Antibody substitutions against a DUF2325 domain-containing protein

The target is a DUF2325 domain-containing protein from Betaproteobacteria.

Target sequence (its residues carry no prefix): MAVLIVGGDRISNIRDYLNNHGYQNVNHWAARRNSDCHKVIPKNTKLIVVLTDFLNHGMAKRLRRDASQMGLPVVFSKNSVSDLSYAFERFSHLIH

Starting antibody Fv (heavy chain H: and light chain L:, each numbered sequentially): VH: QVQLVESGGGLIQPGGSLRLSCAASGFTFSSYPMSWVRQAPGKGLEWVSVIGGGGKTFYADSVKGRFTISRDNSKNTLYLQMNSLRAEDTAVYYCARIYKTYNTFDYWGQGTLVTVSS VL: QSALTQPPSASGSPGQSVTISCTGTSSDIGDNPYISWYQQHPGKAPKLMIYEVDERPSGVPDRFSGSKSGNTASLTVSGLQAEDEADYYCSSDNGKKPGYVFGGGTKLTVL

In silico complex, binder last:
Amino acid sequence: MAVLIVGGDRISNIRDYLNNHGYQNVNHWAARRNSDCHKVIPKNTKLIVVLTDFLNHGMAKRLRRDASQMGLPVVFSKNSVSDLSYAFERFSHLIH
Amino acid sequence: QVQLVESGGGLIQPGGSLRLSCAASGFTFSSYPMSWVRQAPGKGLEWVSVIGGGGKTFYADSVKGRFTISRDNSKNTLYLQMNSLRAEDTAVYYCARIYKTYNTFDYWGQGTLVTVSS
Amino acid sequence: QSALTQPPSASGSPGQSVTISCTGTSSDIGDNPYISWYQQHPGKAPKLMIYEVDERPSGVPDRFSGSKSGNTASLTVSGLQAEDEADYYCSSDNGKKPGYVFGGGTKLTVL
Repeated sequence: MAVLIVGGDRISNIRDYLNNHGYQNVNHWAARRNSDCHKVIPKNTKLIVVLTDFLNHGMAKRLRRDASQMGLPVVFSKNSVSDLSYAFERFSHLIH
Repeated sequence: QVQLVESGGGLIQPGGSLRLSCAASGFTFSSYPMSWVRQAPGKGLEWVSVIGGGGKTFYADSVKGRFTISRDNSKNTLYLQMNSLRAEDTAVYYCARIYKTYNTFDYWGQGTLVTVSS
Repeated sequence: QSALTQPPSASGSPGQSVTISCTGTSSDIGDNPYISWYQQHPGKAPKLMIYEVDERPSGVPDRFSGSKSGNTASLTVSGLQAEDEADYYCSSDNGKKPGYVFGGGTKLTVL
């Protein structure tokens, strides 16, 4: 399955966790610039994870609107395995 | 047009059982988590149970072990099997759809009344 | 008992603004982006008015707005009209496990 990670400078710390939970295709938008807000969500995306430490509010709002048109779950987490694991448990009815 | 239509409510004695149904139309039923939410007469909304598109189920503590949520995706139907009914279970039971992106109840049925009384 | 605390009633005159509060824990409100508000007229099903703290579904007038500060979410109804008289419920997902919580509801009266 494919996941889109939005935010954070690097995601190497969570990539193995995602791979081990069925997300072999991990796309990452670092979201460092306002120009990133016009990126198109890959059509094969099954989950979006927003890393809360980056927070561009305009980009997050546009992202949620685009995700809504595709019917995708959007999960918020800090950039750590422990917080991501917690989010996956909390939202398991949306993800599965 | 999204539609949710509940049925199966009625009058039952304490300790009895009822099965509620919710017929869904106007959307791809299997793609949406579905929920039951109840409202006792003159009271507020209370979440009861949720089932994911993949069939994972979760329950409020007040109904665990007595109620079973299920779905038949081939019939576009959500169910709530209610066993060991108590007077406290008297309520209008709403079927609600969850929109995954916003994790919110975006469409509701009109409800079906369950009355548990001697 | 409601996990989220709302005032039991609120009132305003036509054309005024009314704000309804919803207070919970940090996991249910403060750190939770999945806060929604529902309007319910007597004998009717609830209707989604606000999702994700401050977003409006299509068809909901812009005089309904949401906000959050700390562990308190707020629904503001501006330009109050007679048809706004209803019960209003806040809701969030359970901040720790699959599930949902509702406020106890607020009866809004238009004077």

All structures and outcomes below are computed by a model and remain unconfirmed by measurement.

Q: What does L:D93P, in CDR-L3, do to the starting design?

A: Computed binding goes up. L:Asp93 forms a salt bridge with Arg90, whereas proline only grazes Phe91, and L:Tyr34 loses its contact with Phe91. These contacts do not explain the gain; proline may stiffen the loop in a useful shape. This variant becomes the working design.

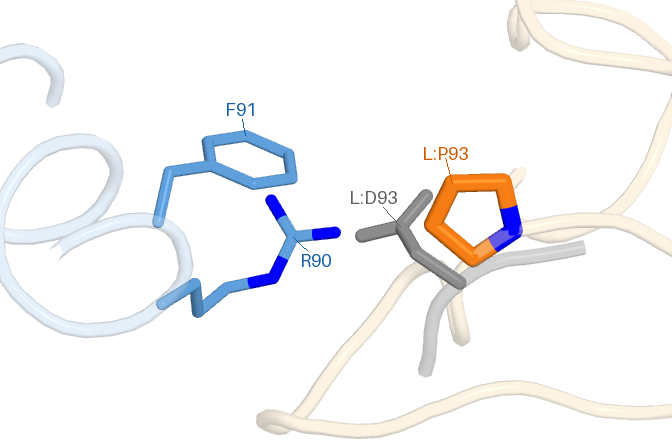
L:D93P beside Arg90 and Phe91, with the old side chain gray, the new one orange and target residues blue. Here and below, any dashes link polar atoms that lie close in one sampled model; only those that persist from model to model count as bonds in the text.

Q: How does H:I98Y/L:D54W/L:K96E fare?

A: Predicted binding is far weaker, and the model cannot place the antibody reliably. In the working design, H:Ile98 brushes Leu94, L:Asp54 pairs with Lys61, and L:Lys96 makes a backbone hydrogen bond to Tyr86. Tryptophan cannot supply the charge that complements Lys61, but any of the substitutions could be responsible. None is kept.

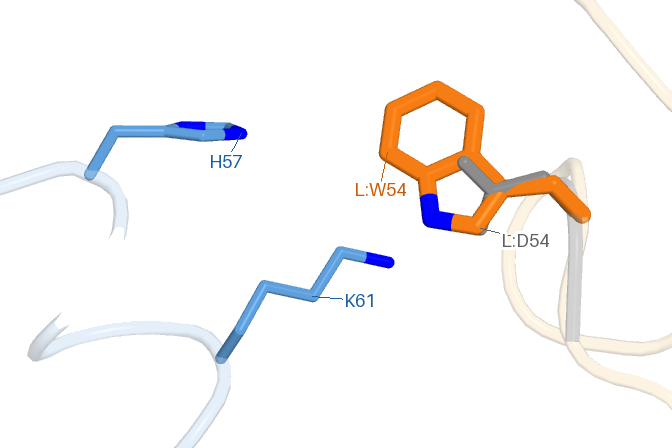
L:D54W near His57 and Lys61, with the variant laid onto the earlier design's pose.

Q: What happens with H:Y102Q in CDR-H3?

A: The calculation disfavors it. H:Tyr102 lies against Ser68 and hydrogen-bonds to the backbone of Arg64, while glutamine just reaches Ser68. Neighboring contacts shift too: H:Lys100 leaves Pro73, and H:Thr101 trades Ala67 for Gly71 and Leu72. The broad ring probably helps seat the loop on this helix, and tyrosine stays.

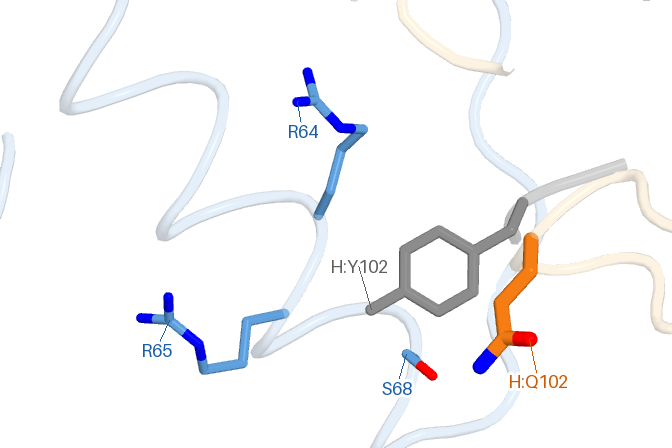
H:Y102Q with Arg64, Arg65 and Ser68.

Q: And H:Y102E/L:G95I?

A: Computed binding goes down sharply, leaving no trustworthy arrangement of the complex. The tyrosine that meets Arg64 and Ser68 is again removed, while a branched side chain replaces L:Gly95, whose backbone bonds to Arg90. Losing the ring and crowding CDR-L3 could both contribute. The working design stands.

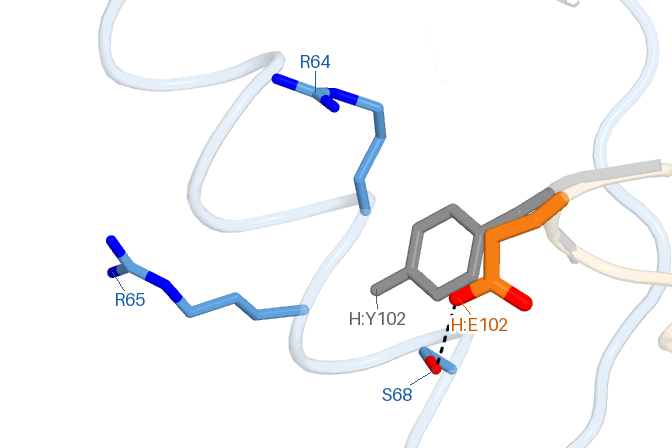
H:Y102E with Arg64, Arg65 and Ser68.

Q: What comes of H:G52S/L:G95A/L:K97G?

A: Predicted binding is stronger. In CDR-H2, H:Gly52 only skims His93 and His96; serine rests against His93 and hydrogen-bonds to the backbone of His96. Nearby, H:Lys56 moves from Ser92 to His96, and H:Phe58 picks up Ser92.

In CDR-L3, L:Ala95 bonds through its backbone to Tyr86 instead of Arg90, while L:Lys96 loses its own bond to Tyr86. Position L:97 makes only faint contact as either lysine or glycine, and L:Ser27 gains a backbone bond to Arg90. The small serine hydroxyl is a plausible contributor, though the credit cannot be divided. All three substitutions enter the working design.

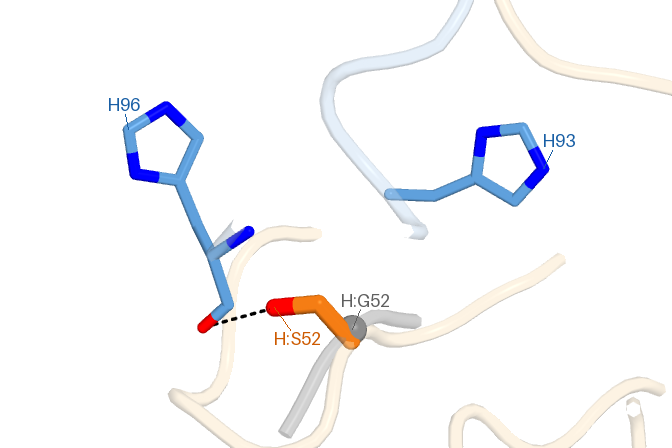
H:G52S beside His93 and His96.

Q: Does L:P33V, in CDR-L1, make a difference?

A: Computed binding is essentially unchanged. L:Pro33 touches Arg64 and Phe76, and valine retains only Phe76. A compact nonpolar side chain against that ring seems sufficient. Proline remains.

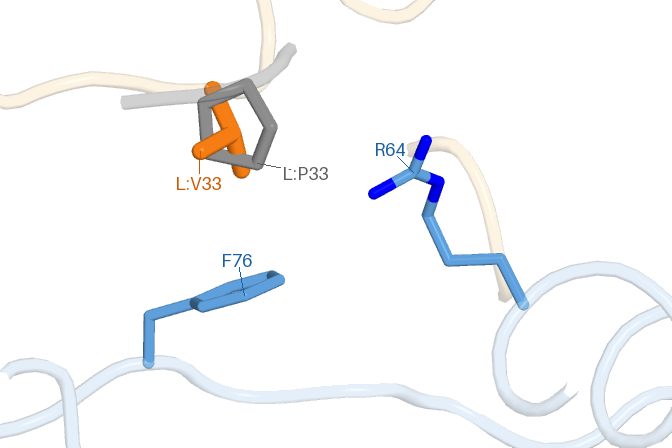
L:P33V with Arg64 and Phe76.

Q: What is the effect of H:P33S/H:K56R/H:Y99M?

A: This step is disfavored by the calculation. H:Ser33 adds a hydrogen bond to the backbone of His93, which proline only brushed. However, H:Arg56 merely skirts Ser92, Ile95 and His96, where lysine lay against His96, and H:Met99 keeps none of the tyrosine's packing or hydrogen bonding with Ser68. The bond from H:Ser52 to His96 also goes, as do backbone bonds from L:Ser27 and L:Pro93 to Arg90. These scattered losses may outweigh the new bond, and the set is dropped.

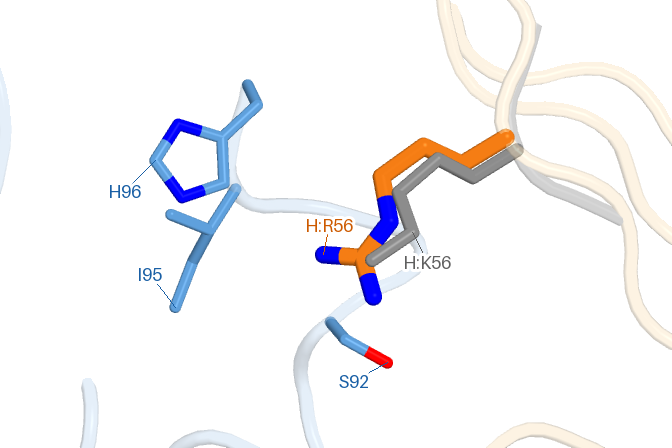
H:K56R near Ser92, Ile95 and His96.

Q: How about H:N103Y/L:N94Q/L:P98S?

A: Predicted binding is weaker. H:Tyr103 keeps the asparagine's contact with Leu94, adds Phe91, and bonds to the backbone of Val74. L:Gln94 preserves the backbone bond to Arg90. L:Ser98 exchanges proline's packing against Glu89, Arg90 and His93 for hydrogen bonds to Arg90, Ser92 and His93. The new contacts do not account for the decline, although burying polar groups costs them their water, and removing proline may loosen the loop. Nothing is carried forward.

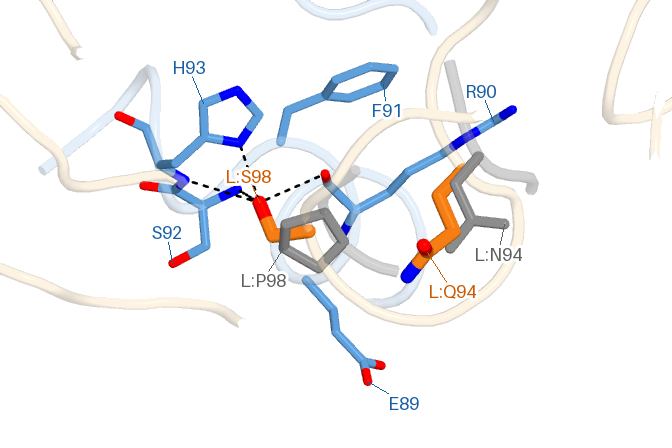
L:P98S and L:N94Q with the target stretch from Glu89 to His93.

Q: Where does H:S52P/L:G97A lead?

A: Computed binding goes down a long way. H:Pro52 still meets His93 but has no hydroxyl for the backbone of His96. H:Gly54 and H:Lys56 also lose hold of His96, and H:Phe58 leaves Ser92, suggesting that proline disturbs CDR-H2. L:Ala97, like glycine, hardly engages the target, yet it could alter its own loop. Both are discarded.

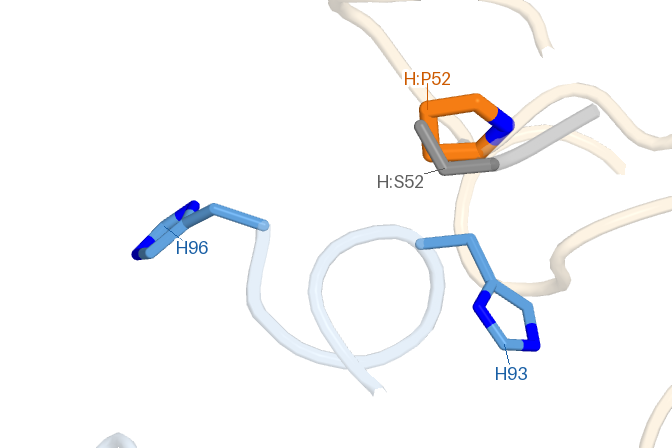
H:S52P beside His93 and His96.

Q: What follows from H:G53S/H:Y99N?

A: The calculation favors the pair. Position H:53 makes only glancing contact with His96 before and after. H:Asn99 gives up the tyrosine's packing and hydrogen bonds at Ser68 and now just brushes it. The contacts offer no explanation for the gain, but they show that this tyrosine is dispensable here, so its removal need not explain the earlier result with methionine. Both substitutions join the working design.

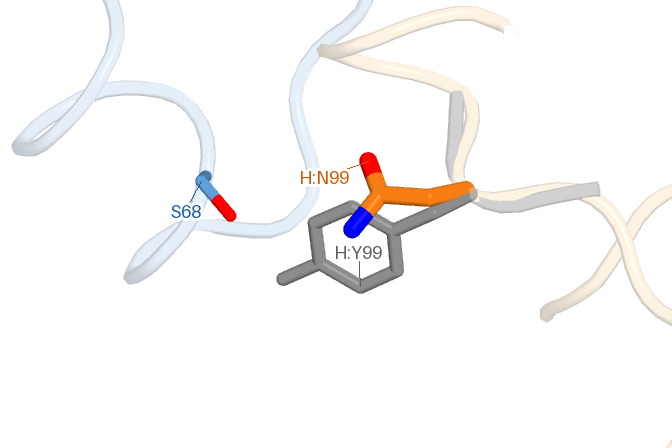
H:Y99N next to Ser68.

Q: What does H:K100L/L:G97S do?

A: Predicted binding is much weaker, with no dependable placement on the target. H:Lys100 lies along Pro73, where a long, flexible side chain can offer its carbons while leaving its charge in water; leucine is shorter and branched. L:Gly97 only skims Glu89 and Arg90, but may allow a backbone shape that serine resists. Either could matter, and neither is adopted.

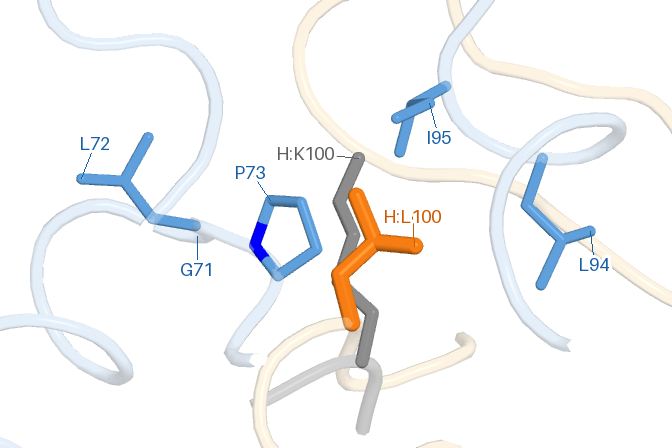
H:K100L with Gly71, Leu72, Pro73, Leu94 and Ile95.

Q: What about H:S31N in CDR-H1?

A: Computed binding holds about level. Neither serine nor asparagine makes a lasting contact with the target, which fits a polar exchange outside the interface. Serine is retained.

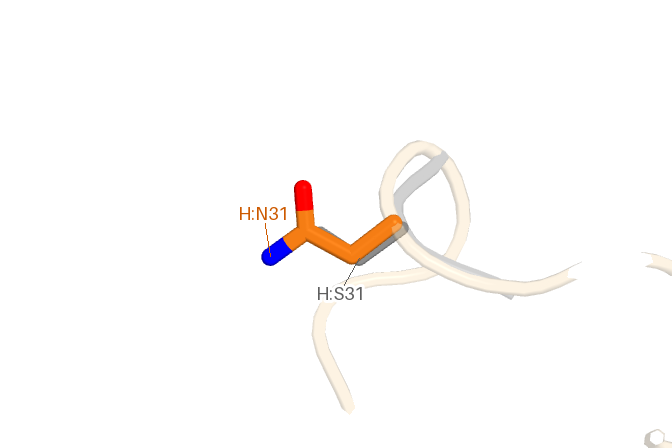
H:S31N, with no target residue close enough to be drawn.

Q: How does the design respond to H:S52G/L:A95P?

A: Predicted binding is weaker. Returning to H:Gly52 removes the bond to His96 and most of the contact with His93, while L:Pro95 keeps the alanine's backbone bond to Tyr86. H:Pro33 gains contact with Leu94, but the links from H:Lys56 to His96, H:Asn103 to His93 and L:Ser27 to Arg90 disappear. This again suggests a role for the serine, although the proline may share responsibility. The working design is unchanged.

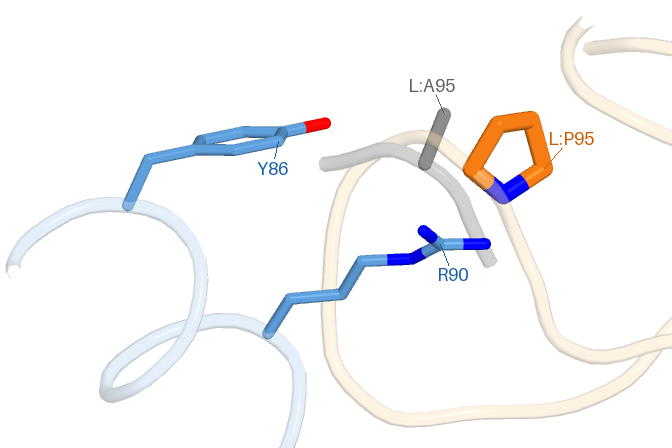
L:A95P with Tyr86 and Arg90.

Q: What is the result of L:P93F?

A: Computed binding goes down. By this stage L:Pro93 bonds through its backbone to Arg90 and sits against Phe91. Phenylalanine keeps both and adds packing with Arg90 and His93. H:Pro33 and H:Lys100 also gain contacts, while L:Ser27 loses its bond to Arg90. Since proline outdoes both aspartate and phenylalanine, its restraint on the backbone may matter more than side-chain contact. Proline stays.

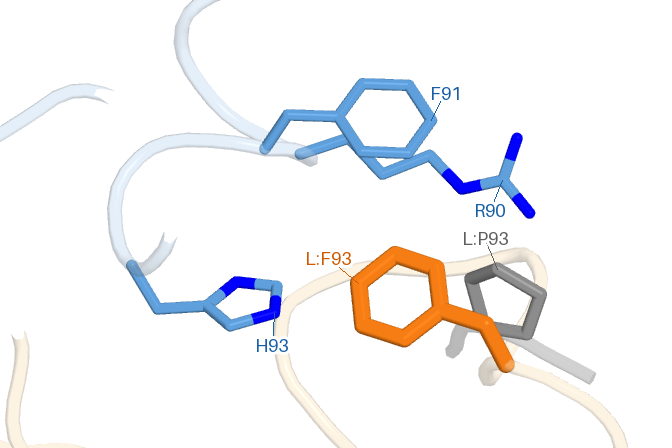
L:P93F with Arg90, Phe91 and His93.

Q: What does H:K56P/H:K100F/L:A95R bring?

A: It is strongly disfavored by the calculation, which finds no convincing binding position. The lysines that lie against His96 and Pro73 give way to rigid rings, and a long cation replaces the small L:Ala95 at Tyr86, close to the positively charged Arg90. Each is a possible cause, and none is kept.

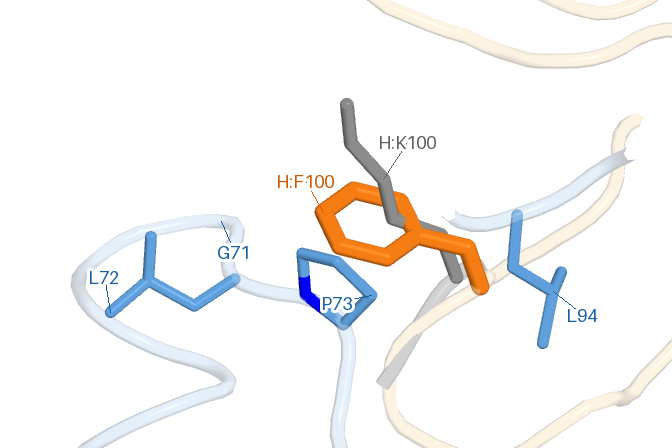
H:K100F with Gly71, Leu72, Pro73 and Leu94, the variant laid onto the earlier design's pose.

The best design overall carries H:G52S/H:G53S/H:Y99N/L:D93P/L:G95A/L:K97G. Its predicted binding is far stronger than that of the starting design, and the model is confident of its interface.

Final sequence: VH: QVQLVESGGGLIQPGGSLRLSCAASGFTFSSYPMSWVRQAPGKGLEWVSVISSGGKTFYADSVKGRFTISRDNSKNTLYLQMNSLRAEDTAVYYCARINKTYNTFDYWGQGTLVTVSS VL: QSALTQPPSASGSPGQSVTISCTGTSSDIGDNPYISWYQQHPGKAPKLMIYEVDERPSGVPDRFSGSKSGNTASLTVSGLQAEDEADYYCSSPNAKGPGYVFGGGTKLTVL

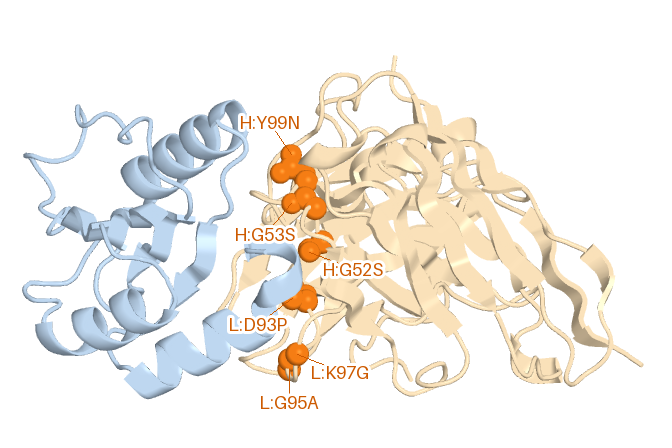
The whole final complex, with the target pale blue, the binder pale orange and side chains that differ from the start as orange spheres.

What does this target want from a binder? Along its C-terminal stretch, the predictions favor a small hydrogen-bonding side chain at H:Ser52, which joins H:Gly54 and H:Lys56 in holding His96. His93 is surrounded by nonpolar surfaces from H:Val50, H:Phe58 and L:Pro98, with hydrogen bonds from H:Asn103 and L:Tyr100. Arg90 and Tyr86 are held through the binder's backbone, and the favored CDR-L3 has compact residues at L:Pro93, L:Ala95 and L:Gly97.

On the helix from Lys61 to Ser68, the calculation favors the aromatic H:Tyr102, with H:Thr101 alongside, and the best design retains acidic partners: L:Glu52 for Arg64, and L:Asp54 and L:Glu55 for Lys61. H:Lys100 covers Pro73, while Phe76 is met by L:Tyr34 and a small nonpolar residue at L:33.

The predictions argue directly against glutamine at H:102 and phenylalanine at L:93. Replacing H:Ser52, H:Lys56, H:Lys100 or L:Gly97, or putting a bulky residue at L:95, also looks unfavorable, though that evidence comes only from combined substitutions. Extra contacts alone are no assurance of stronger predicted binding.